# Fitting a nanobody to an Lrp/AsnC regulator

The target, an Lrp/AsnC family transcriptional regulator from Eubacteriales: MEIRKEILDILTKDAKIANRHIAAMLGIEEAKVAEEIKAMEDEGIILRYSAVLNTEVMGDLAPAEAFIELKVSPERDFGYNDIARRVYKFPEVTAVYLNSGRCDLIVKVEAKTMKAISQFVWEKLSVLEGVTSTETLFIMRKYKENGEILVEDEKEERLVVTP

The starting nanobody: EVQLVESGGGLVQAGGSLRLFCAASGFTVSDADMAWLRQAPGKRREWVAMIHPDGGTSYADSVKDRFTISRDNAKNTVSLQMNSLKPEDTAIYFCAADVFDIFRNVPYEQHWGQGTQVTVSS

Predicted complex (target, then binder):
């Protein structure tokens, strides 16, 4: 339904908004908003509500994060989905994607330190059946995430740096 | 070019000791995460030990207090001292490294040696 998309567009920007404000924005009844939200929760379209954090200003509270590129060699009895299932069960893993390109799976991980991520890769990922290689891409700085700009733009400082 | 060459494998009786060596070229061992892994016949690969650039070490529970990882920066080598060996330690042992070259803008990429066979007889 088109109304569900409009409600979702509002909620993804501000999940703490009251239903009466959503109703006013969309020109519909508050009861209809409440009904549609409840239905989307029951249907598993809305999984949960959470805060979006600016980890770049959290200092030591921010986890270390990396993307791990996996190349895999699936077998007749052990395919891409089987390998992905073993990967997404690890608590360090926050996302797993089957992707196009040179690698087969992209895995997002977080841990307290880069050392902990390296340990996880060697101890858990490098030893998985079907995994032929890994490549760790540490996230060194985030510029934008979830539609949020996480850095101050000091454009003039960047333009002046030429000898 | 990154290369890792293992040596020191062989046949040893249970309760004995062996020392494995890994000679590295194309990078400095103190700038990398260095690891030992092993694979027994018909088993999946298993991580054994790791040494970080700052000298911190970690070990799999199955080898803790029996194995010691160390490195020699002057020789650019990493070694694994294996004491109180058990038949369950029989495997091909691999040296591996995560090397990040910021000047070449190359992400952390795993490099592996060819492996050295360790056989522990009962």
């Amino acid at each position: 339904m088109e109304i569900r998309k409009e409600i979702l567009d509002i909620l993804t920007k501000d999940a703490k908004i009251a239903n009466r404000h959503i109703a006013a924005m969309l020109g519909i009844e508050e009861a209809k908003v409440a009904e549609e939200i409840k239905a989307m929760e029951d249907e598993g379209i809305i999984l949960r509500y959470s805060a979006v954090l600016n980890t770049e200003v959290m200092g030591d509270l921010a986890p270390a994060e990396a993307f791990i590129e996996l190349k895999v060699s699936p077998e007749r009895d052990f395919g891409y989905n089987d390998i992905a299932r073993r990967v997404y069960k690890f608590p360090e893993v926050t996302a797993v994607y089957l992707n196009s390109g040179r690698c087969d799976l992209i895995v997002k991980v977080e841990a307290k330190t880069m050392k902990a991520i390296s340990q996880f890769v060697w101890e858990k990922l490098s030893v998985l059946e079907g995994v032929t290689s890994t490549e760790t891409l540490f996230i060194m700085r985030k510029y934008k995430e979830n539609g949020e700009i996480l850095v101050e733009d000091e454009k003039e400082e960047r333009l002046v740096v030429t000898p | 070019e990154v290369q890792l060459v293992e040596s020191g494998g062989g046949l040893v009786q249970a309760g004995g000791s062996l020392r494995l060596f890994c000679a590295a070229s194309g990078f400095t061992v103190s700038d990398a995460d260095m690891a030992w892994l092993r694979q027994a016949p018909g088993k999946r690969r298993e991580w054994v030990a790791m040494i970080h650039p700052d000298g911190g070490t970690s070990y799999a529970d199955s080898v803790k207090d029996r194995f010691t990882i160390s490195r020699d920066n002057a020789k650019n080598t990493v070694s694994l001292q294996m004491n109180s060996l058990k038949p369950e330690d029989t495997a091909i042992y691999f040296c591996a490294a995560d090397v990040f070259d910021i000047f070449r803008n190359v992400p952390y990429e795993q490099h592996w040696g060819q492996g050295t066979q360790v056989t522990v007889s009962s």

The site has a helical part, carrying target K115, S118, Q119, W122 and E123, and a strand running from T132 to F138. The nanobody surrounds target W122 with framework and CDR residues, reaches K115 and Q119 with CDR2, and lays CDR3 along the strand.

Nothing here is measured: all structures and effects on binding are a model's predictions. Numbering is sequential along each chain, without an antibody scheme. Mutations are always in the binder, and the parent sequence is the best design so far.

## CDR2 and the target strand

Problem: Binder H52 rests against target K115, and P107 against target E135 and L137. How does H52->F + P107->L bind compared with the starting design?

Solution: It is predicted to bind far more tightly, and becomes the parent sequence. Both new residues keep the old partners, so larger nonpolar surfaces may pack better, though neither can be credited alone. Elsewhere, binder R45 loses its hydrogen bond to the target V131 backbone, and binder E109 now meets the like-charged target E135.

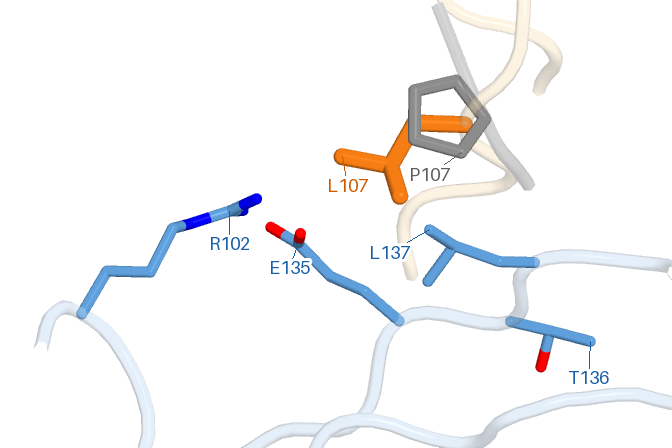
P107->L beside target E135 and L137, with the old side chain gray, the new one orange and target residues blue. Dashes in these pictures mark polar contacts in a single prediction; the text goes by what most predictions agree on, which may be fewer bonds.

## Around target W122

Problem: Binder A35 touches target W122, M50 touches target Q119, and Q110 lies against target W122 while hydrogen-bonding to S126 and T134. Does A35->W + M50->S + Q110->F undermine what the parent does well?

Solution: Yes, predicted binding suffers badly. The model finds no reliable placement. Added bulk may crowd W122, and phenylalanine cannot make glutamine's side-chain hydrogen bonds.

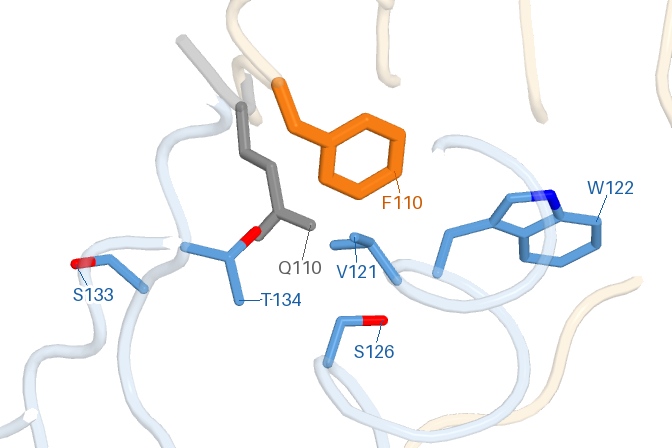
Q110->F with target W122, S126 and T134.

Problem: Binder D33 hydrogen-bonds to target S118, while A35 contacts target W122 and A97 grazes it. Is binding worse or better with D33->A + A35->R + A97->F?

Solution: Far worse, the model predicts. No clear pose emerges, perhaps because two large side chains replace alanines in the space around W122.

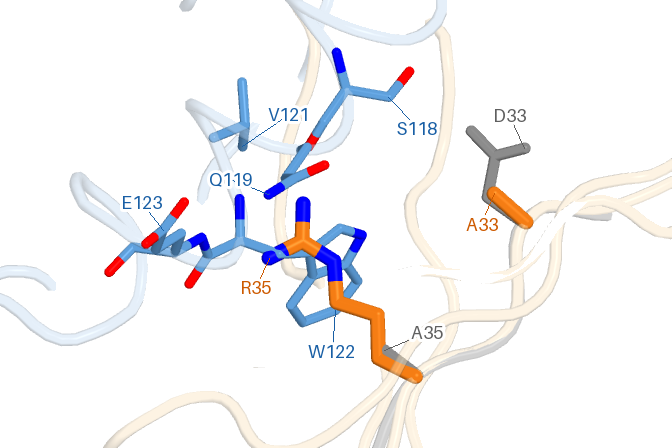
A35->R and D33->A, laid onto the parent's pose, near target S118 and W122.

## Where CDR3 spans helix and strand

Problem: Binder A97 grazes target W122, D98 hydrogen-bonds to it, and R104 sits near target R102. Binder Y108 pairs backbones with target T136 and leans on F138. How does A97->P + D98->E + R104->G + Y108->L compare with the parent?

Solution: It is expected to bind far more weakly. Its placement is uncertain, but proline may distort the base of CDR3 while leucine gives up aromatic packing.

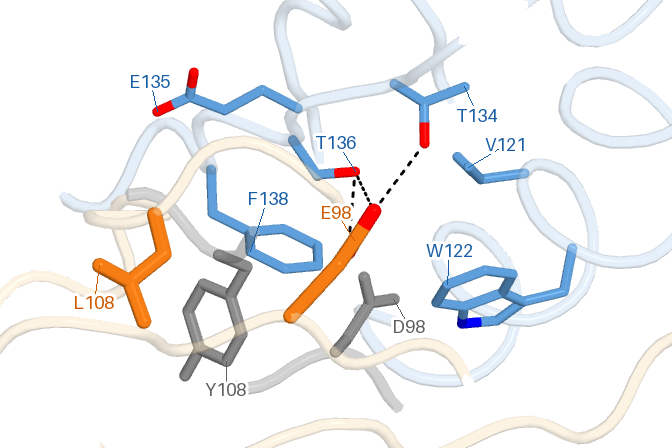
D98->E and Y108->L with target W122, T136 and F138.

Problem: Binder A97 and V106 brush target W122 and T136 respectively, and Q110 bonds to target S126 and T134. Does A97->R + V106->K + Q110->S undermine the interface?

Solution: Yes, severely, in the prediction. The mutant has no dependable pose. Serine may be too short to bridge glutamine's partners, and the new charges may fit poorly.

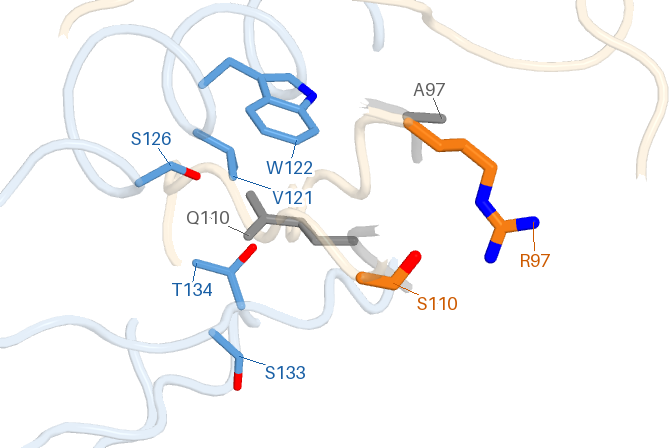
Q110->S and A97->R, laid onto the parent's pose, near target W122, S126 and T134.

Problem: Binder D98 bonds to target W122, while R104 and E109 face like charges at target R102 and E135. Is binding worse or better with D98->E + R104->I + E109->Y?

Solution: Predicted binding is much worse. Without a trustworthy pose the cause is unclear, but lengthening D98 may cost more than removing repulsion gains.

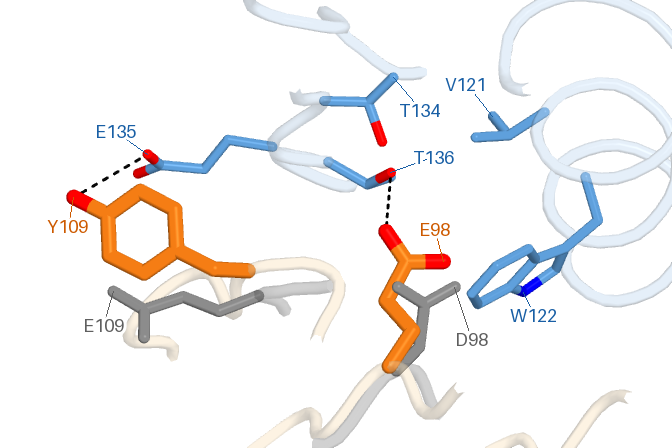
D98->E and E109->Y with target W122 and E135.

Problem: Binder S58 hydrogen-bonds to target Q119, A97 skims target W122, and Y108 holds target T136 and F138. How does S58->T + A97->R + Y108->R bind relative to the parent?

Solution: Far more weakly, by the model's estimate. It cannot be placed with confidence, possibly because arginines are hard to accommodate near the target's aromatic rings.

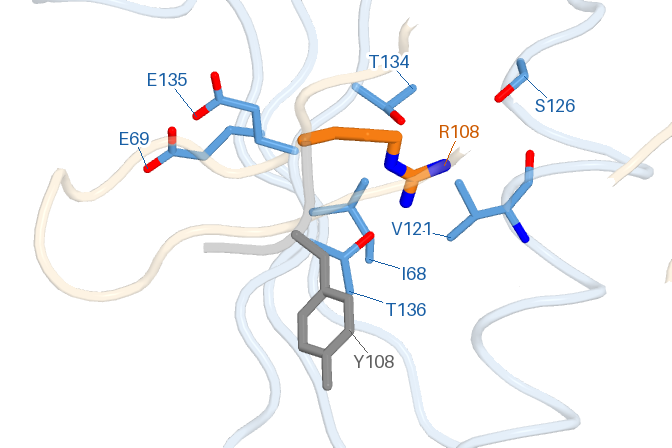
Y108->R, laid onto the parent's pose, near target T134, E135 and T136.

Problem: Binder F100 and I102 make no lasting target contact, V106 brushes target T136, and E109 presses against target E135. Does F100->E + I102->P + V106->G + E109->H undermine the parent's fit?

Solution: No, it is predicted to build on it, and all four mutations carry forward. G106 pairs backbones with target F138, and H109 hydrogen-bonds to target E135. Longer strand pairing and relief of repulsion plausibly help, though the other two mutations could also shape the loop.

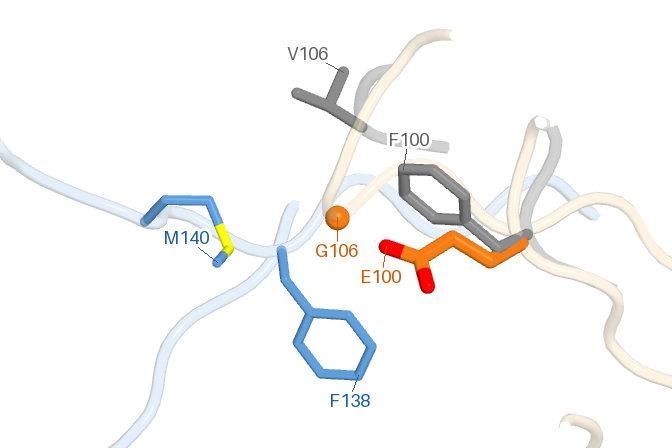
V106->G and F100->E with target F138 and M140, the old binder laid onto the new pose.

Problem: Binder A35 and A96 touch target W122, Y108 engages target T136 and F138, and H109 bonds to target E135. Is binding worse or better with A35->F + A96->Y + Y108->S + H109->N?

Solution: Far worse, as computed. No convincing complex forms. The new rings may fill the room W122 needs, while serine offers F138 little surface.

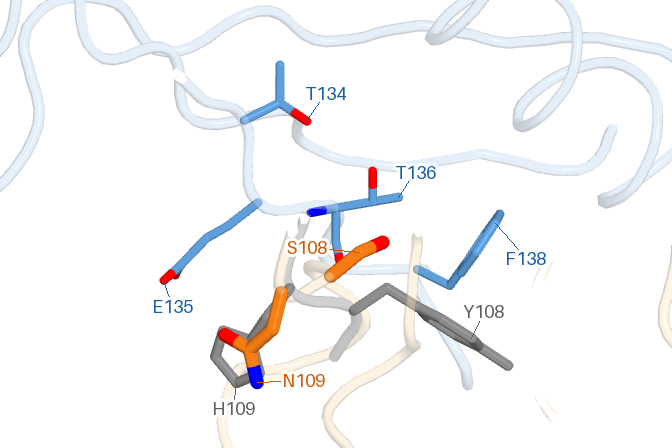
Y108->S and H109->N, laid onto the parent's pose, near target E135, T136 and F138.

## CDR2 against the helix

Problem: Binder D54 forms a salt bridge with target K115, and S58 hydrogen-bonds to target Q119. How does D54->L + S58->R bind compared with the parent?

Solution: It is predicted to bind more weakly. The pose changes: L54 has no steady partner, while R58 meets target Y80, forms a salt bridge with target D104 and bonds to the backbone of target N99 and C103. These contacts apparently do not make up for the original arrangement.

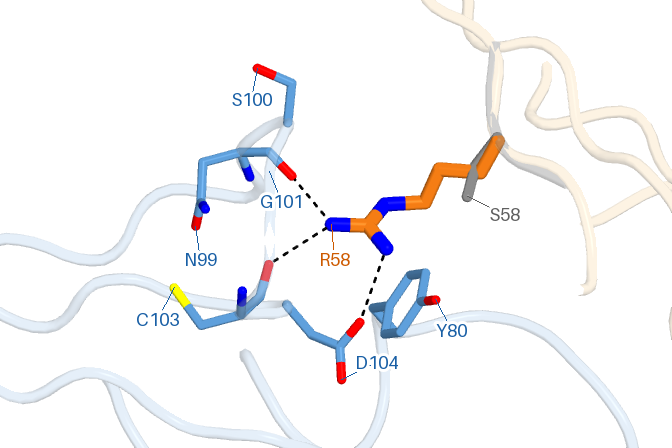
S58->R with target Y80, N99, C103 and D104, the old binder laid onto the new pose.

## CDR3 and its neighbors

Problem: Binder D98 hydrogen-bonds to target W122, L107 rests on target L137, and H109 bonds to target E135. Does D98->L + L107->N + H109->N undermine binding?

Solution: Yes, the predicted loss is large. L98 contacts target S118 and W122 without the hydrogen bond. N107 trades L137 for a bond to E135, which N109 merely touches, and binder R104 approaches the like-charged target R102. Polar and nonpolar side chains seem less well matched to their surroundings.

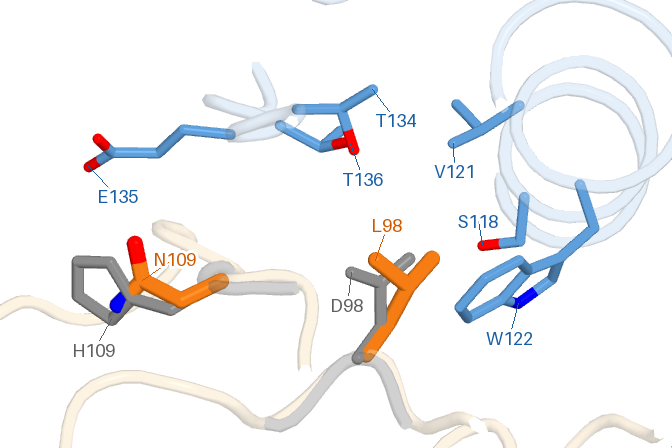
D98->L and H109->N with target S118, W122 and E135.

Problem: Binder G106, Y108 and Q110 pair backbones with target F138, T136 and T134 respectively. Is binding worse or better with G106->I + Y108->Q + Q110->H?

Solution: Much worse, according to the model. The pose is unresolved. All three replacements can still make backbone bonds, which suggests that side-chain fit also matters here.

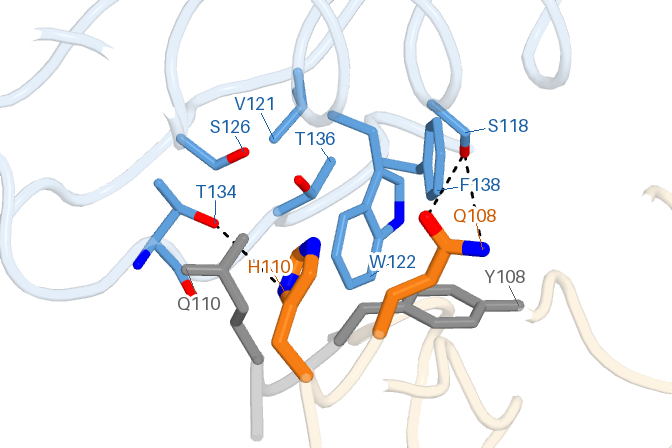
Q110->H and Y108->Q with target W122, T134, T136 and F138.

Problem: Binder A35, D98 and Q110 all contact target W122, and A97 just reaches it. How does A35->K + A97->V + D98->V + Q110->Y compare with the parent?

Solution: Its computed binding is far weaker. No reliable pose remains, probably because the pocket is crowded and stripped of hydrogen bonds at once.

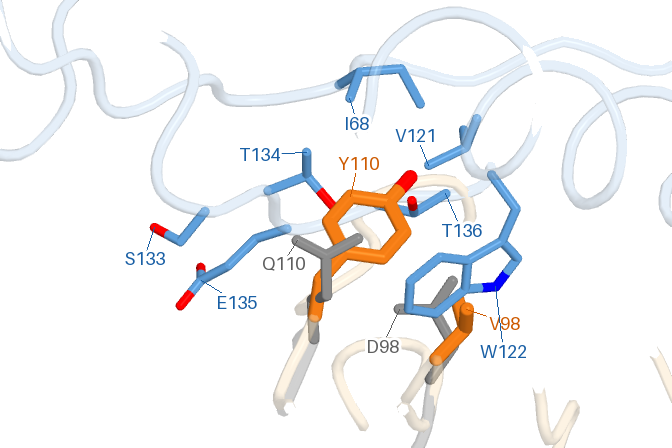
Q110->Y and D98->V, laid onto the parent's pose, near target W122 and T134.

Problem: Binder G106 and Y108 pair with target F138 and T136, and H109 bonds to target E135. Does G106->V + Y108->D + H109->Y undermine the parent's hold?

Solution: Yes, it is expected to weaken it greatly. The model cannot settle on a placement. Aspartate at 108 may be costly, removing a ring and adding negative charge near E135.

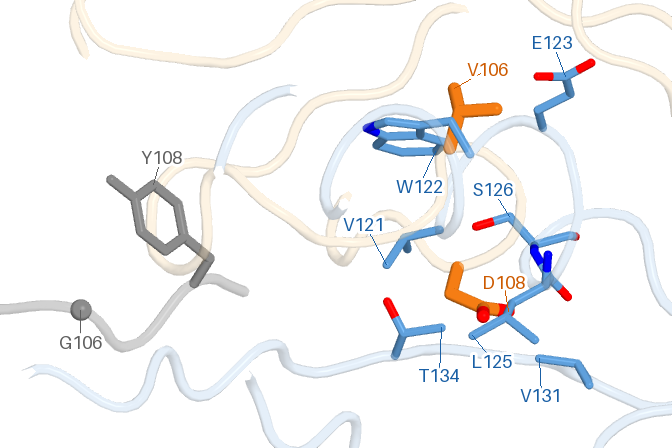
Y108->D and G106->V, laid onto the parent's pose, with target W122, S126 and T134.

Problem: Binder F52 and D54 meet target K115, D98 bonds to target W122, and Y108 lies along target T136 and F138. Is binding worse or better with F52->Q + D54->W + D98->Y + Y108->N?

Solution: Far worse in the prediction. No clear pose appears, likely because the salt bridge, pocket and strand packing are disturbed together.

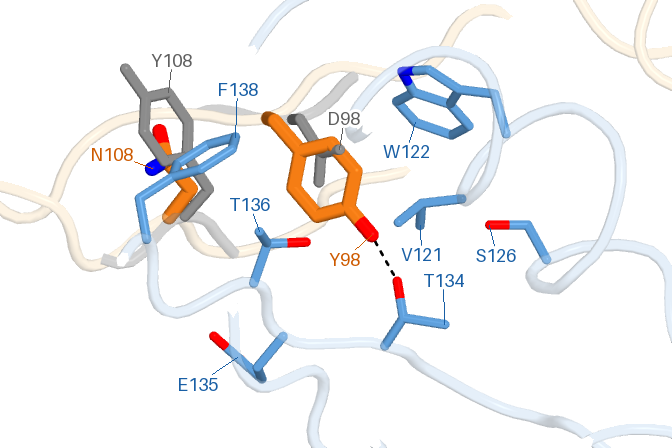
D98->Y and Y108->N with target W122, T136 and F138.

Problem: Binder T28 has no regular target partner, G106 pairs with target F138, and Y108 pairs with target T136 while touching F138. How does T28->A + G106->F + Y108->F bind relative to the parent?

Solution: It is predicted to bind about as well, so the parent sequence stays. Both backbone pairings survive, F108 still touches F138, F106 reaches target M140, and binder H109 adds packing against target E135. This suggests that 108 can do without its hydroxyl and that 106 need not be glycine.

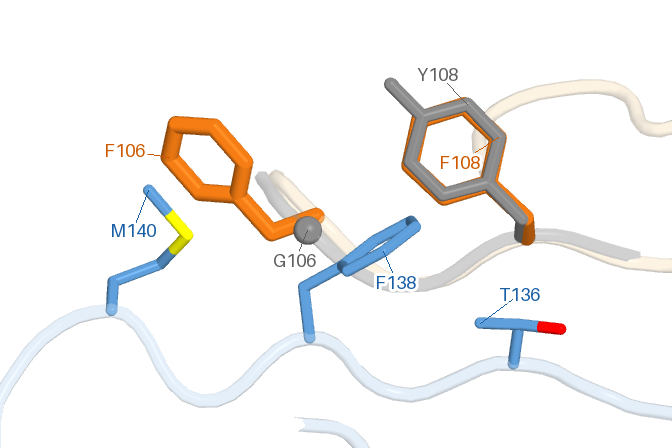
G106->F and Y108->F with target T136, F138 and M140.

## The helix from K115 to W122

Problem: Binder D54 pairs charges with target K115, A97 grazes target W122, D98 bonds to it, and G106 pairs with target F138. Does D54->R + A97->S + D98->R + G106->A undermine the interface?

Solution: Yes, modelled binding falls sharply. The placement is unreliable, but R54 could repel K115 and R98 could crowd W122.

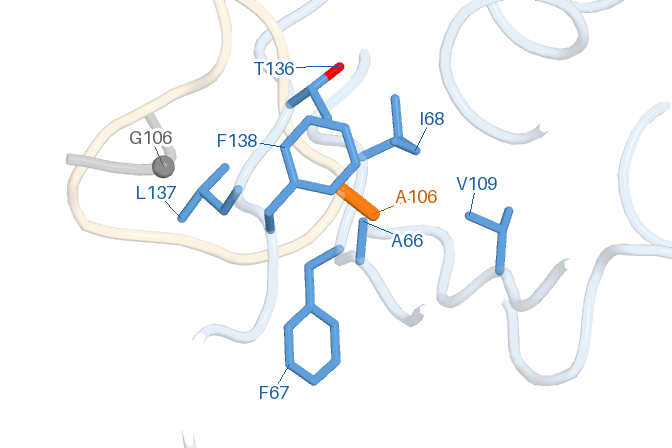
G106->A, laid onto the parent's pose, near target T136, L137 and F138.

Problem: Binder D33 hydrogen-bonds to target S118, G56 has no stable contact, and N105 brushes target M140. Is binding worse or better with D33->I + G56->E + N105->P?

Solution: Better, the model predicts, and these mutations are kept. E56 joins D54 in a salt bridge to target K115, I33 only grazes S118 and W122, and P105 still brushes M140. The added charge pair may outweigh the lost hydrogen bond, and proline may steady CDR3, but their shares cannot be separated.

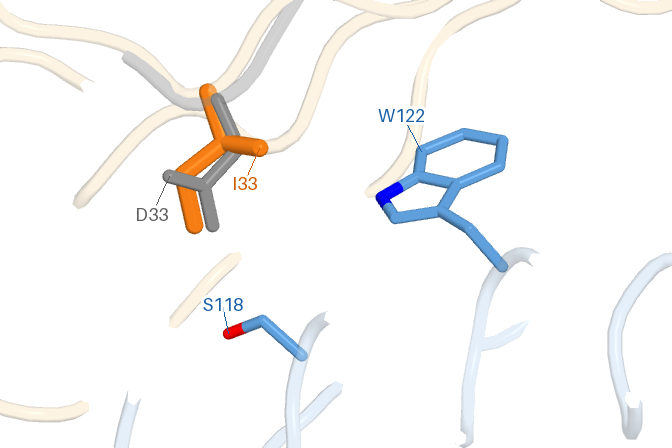
D33->I with target S118 and W122.

## What this target wants

The best design carries D33->I + H52->F + G56->E + F100->E + I102->P + N105->P + V106->G + P107->L + E109->H. It is predicted to bind far better than the start, with a confidently modelled interface, although binder R44 lies near the like-charged target R86.

Its sequence: EVQLVESGGGLVQAGGSLRLFCAASGFTVSDAIMAWLRQAPGKRREWVAMIFPDGETSYADSVKDRFTISRDNAKNTVSLQMNSLKPEDTAIYFCAADVEDPFRPGLYHQHWGQGTQVTVSS

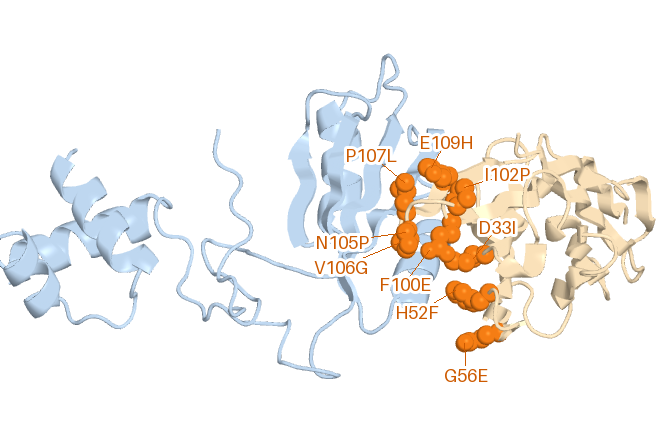
The whole final complex, target pale blue and binder pale orange, with side chains that differ from the start as orange spheres.

The predictions favor a snug pocket for target W122: small A35 and A96, hydrophobic L37, W47, M50 and W112, and hydrogen-bonding D98 and Q110. Every mutant that alters binder 35, 96, 97, 98 or 110 fares far worse, though always alongside other mutations.

Along the target strand, they favor backbone pairing through binder 106, 108 and 110, with a nonpolar 107 against target L137, an aromatic 108 against target F138, and a hydrogen-bond donor such as histidine at 109 facing target E135. On the helix, they favor phenylalanine at binder 52 and acids at 54 and 56 around target K115, with a small polar 58 for target Q119.

They argue against crowding W122, removing the ring at binder 108, or giving up the negative charge that meets K115.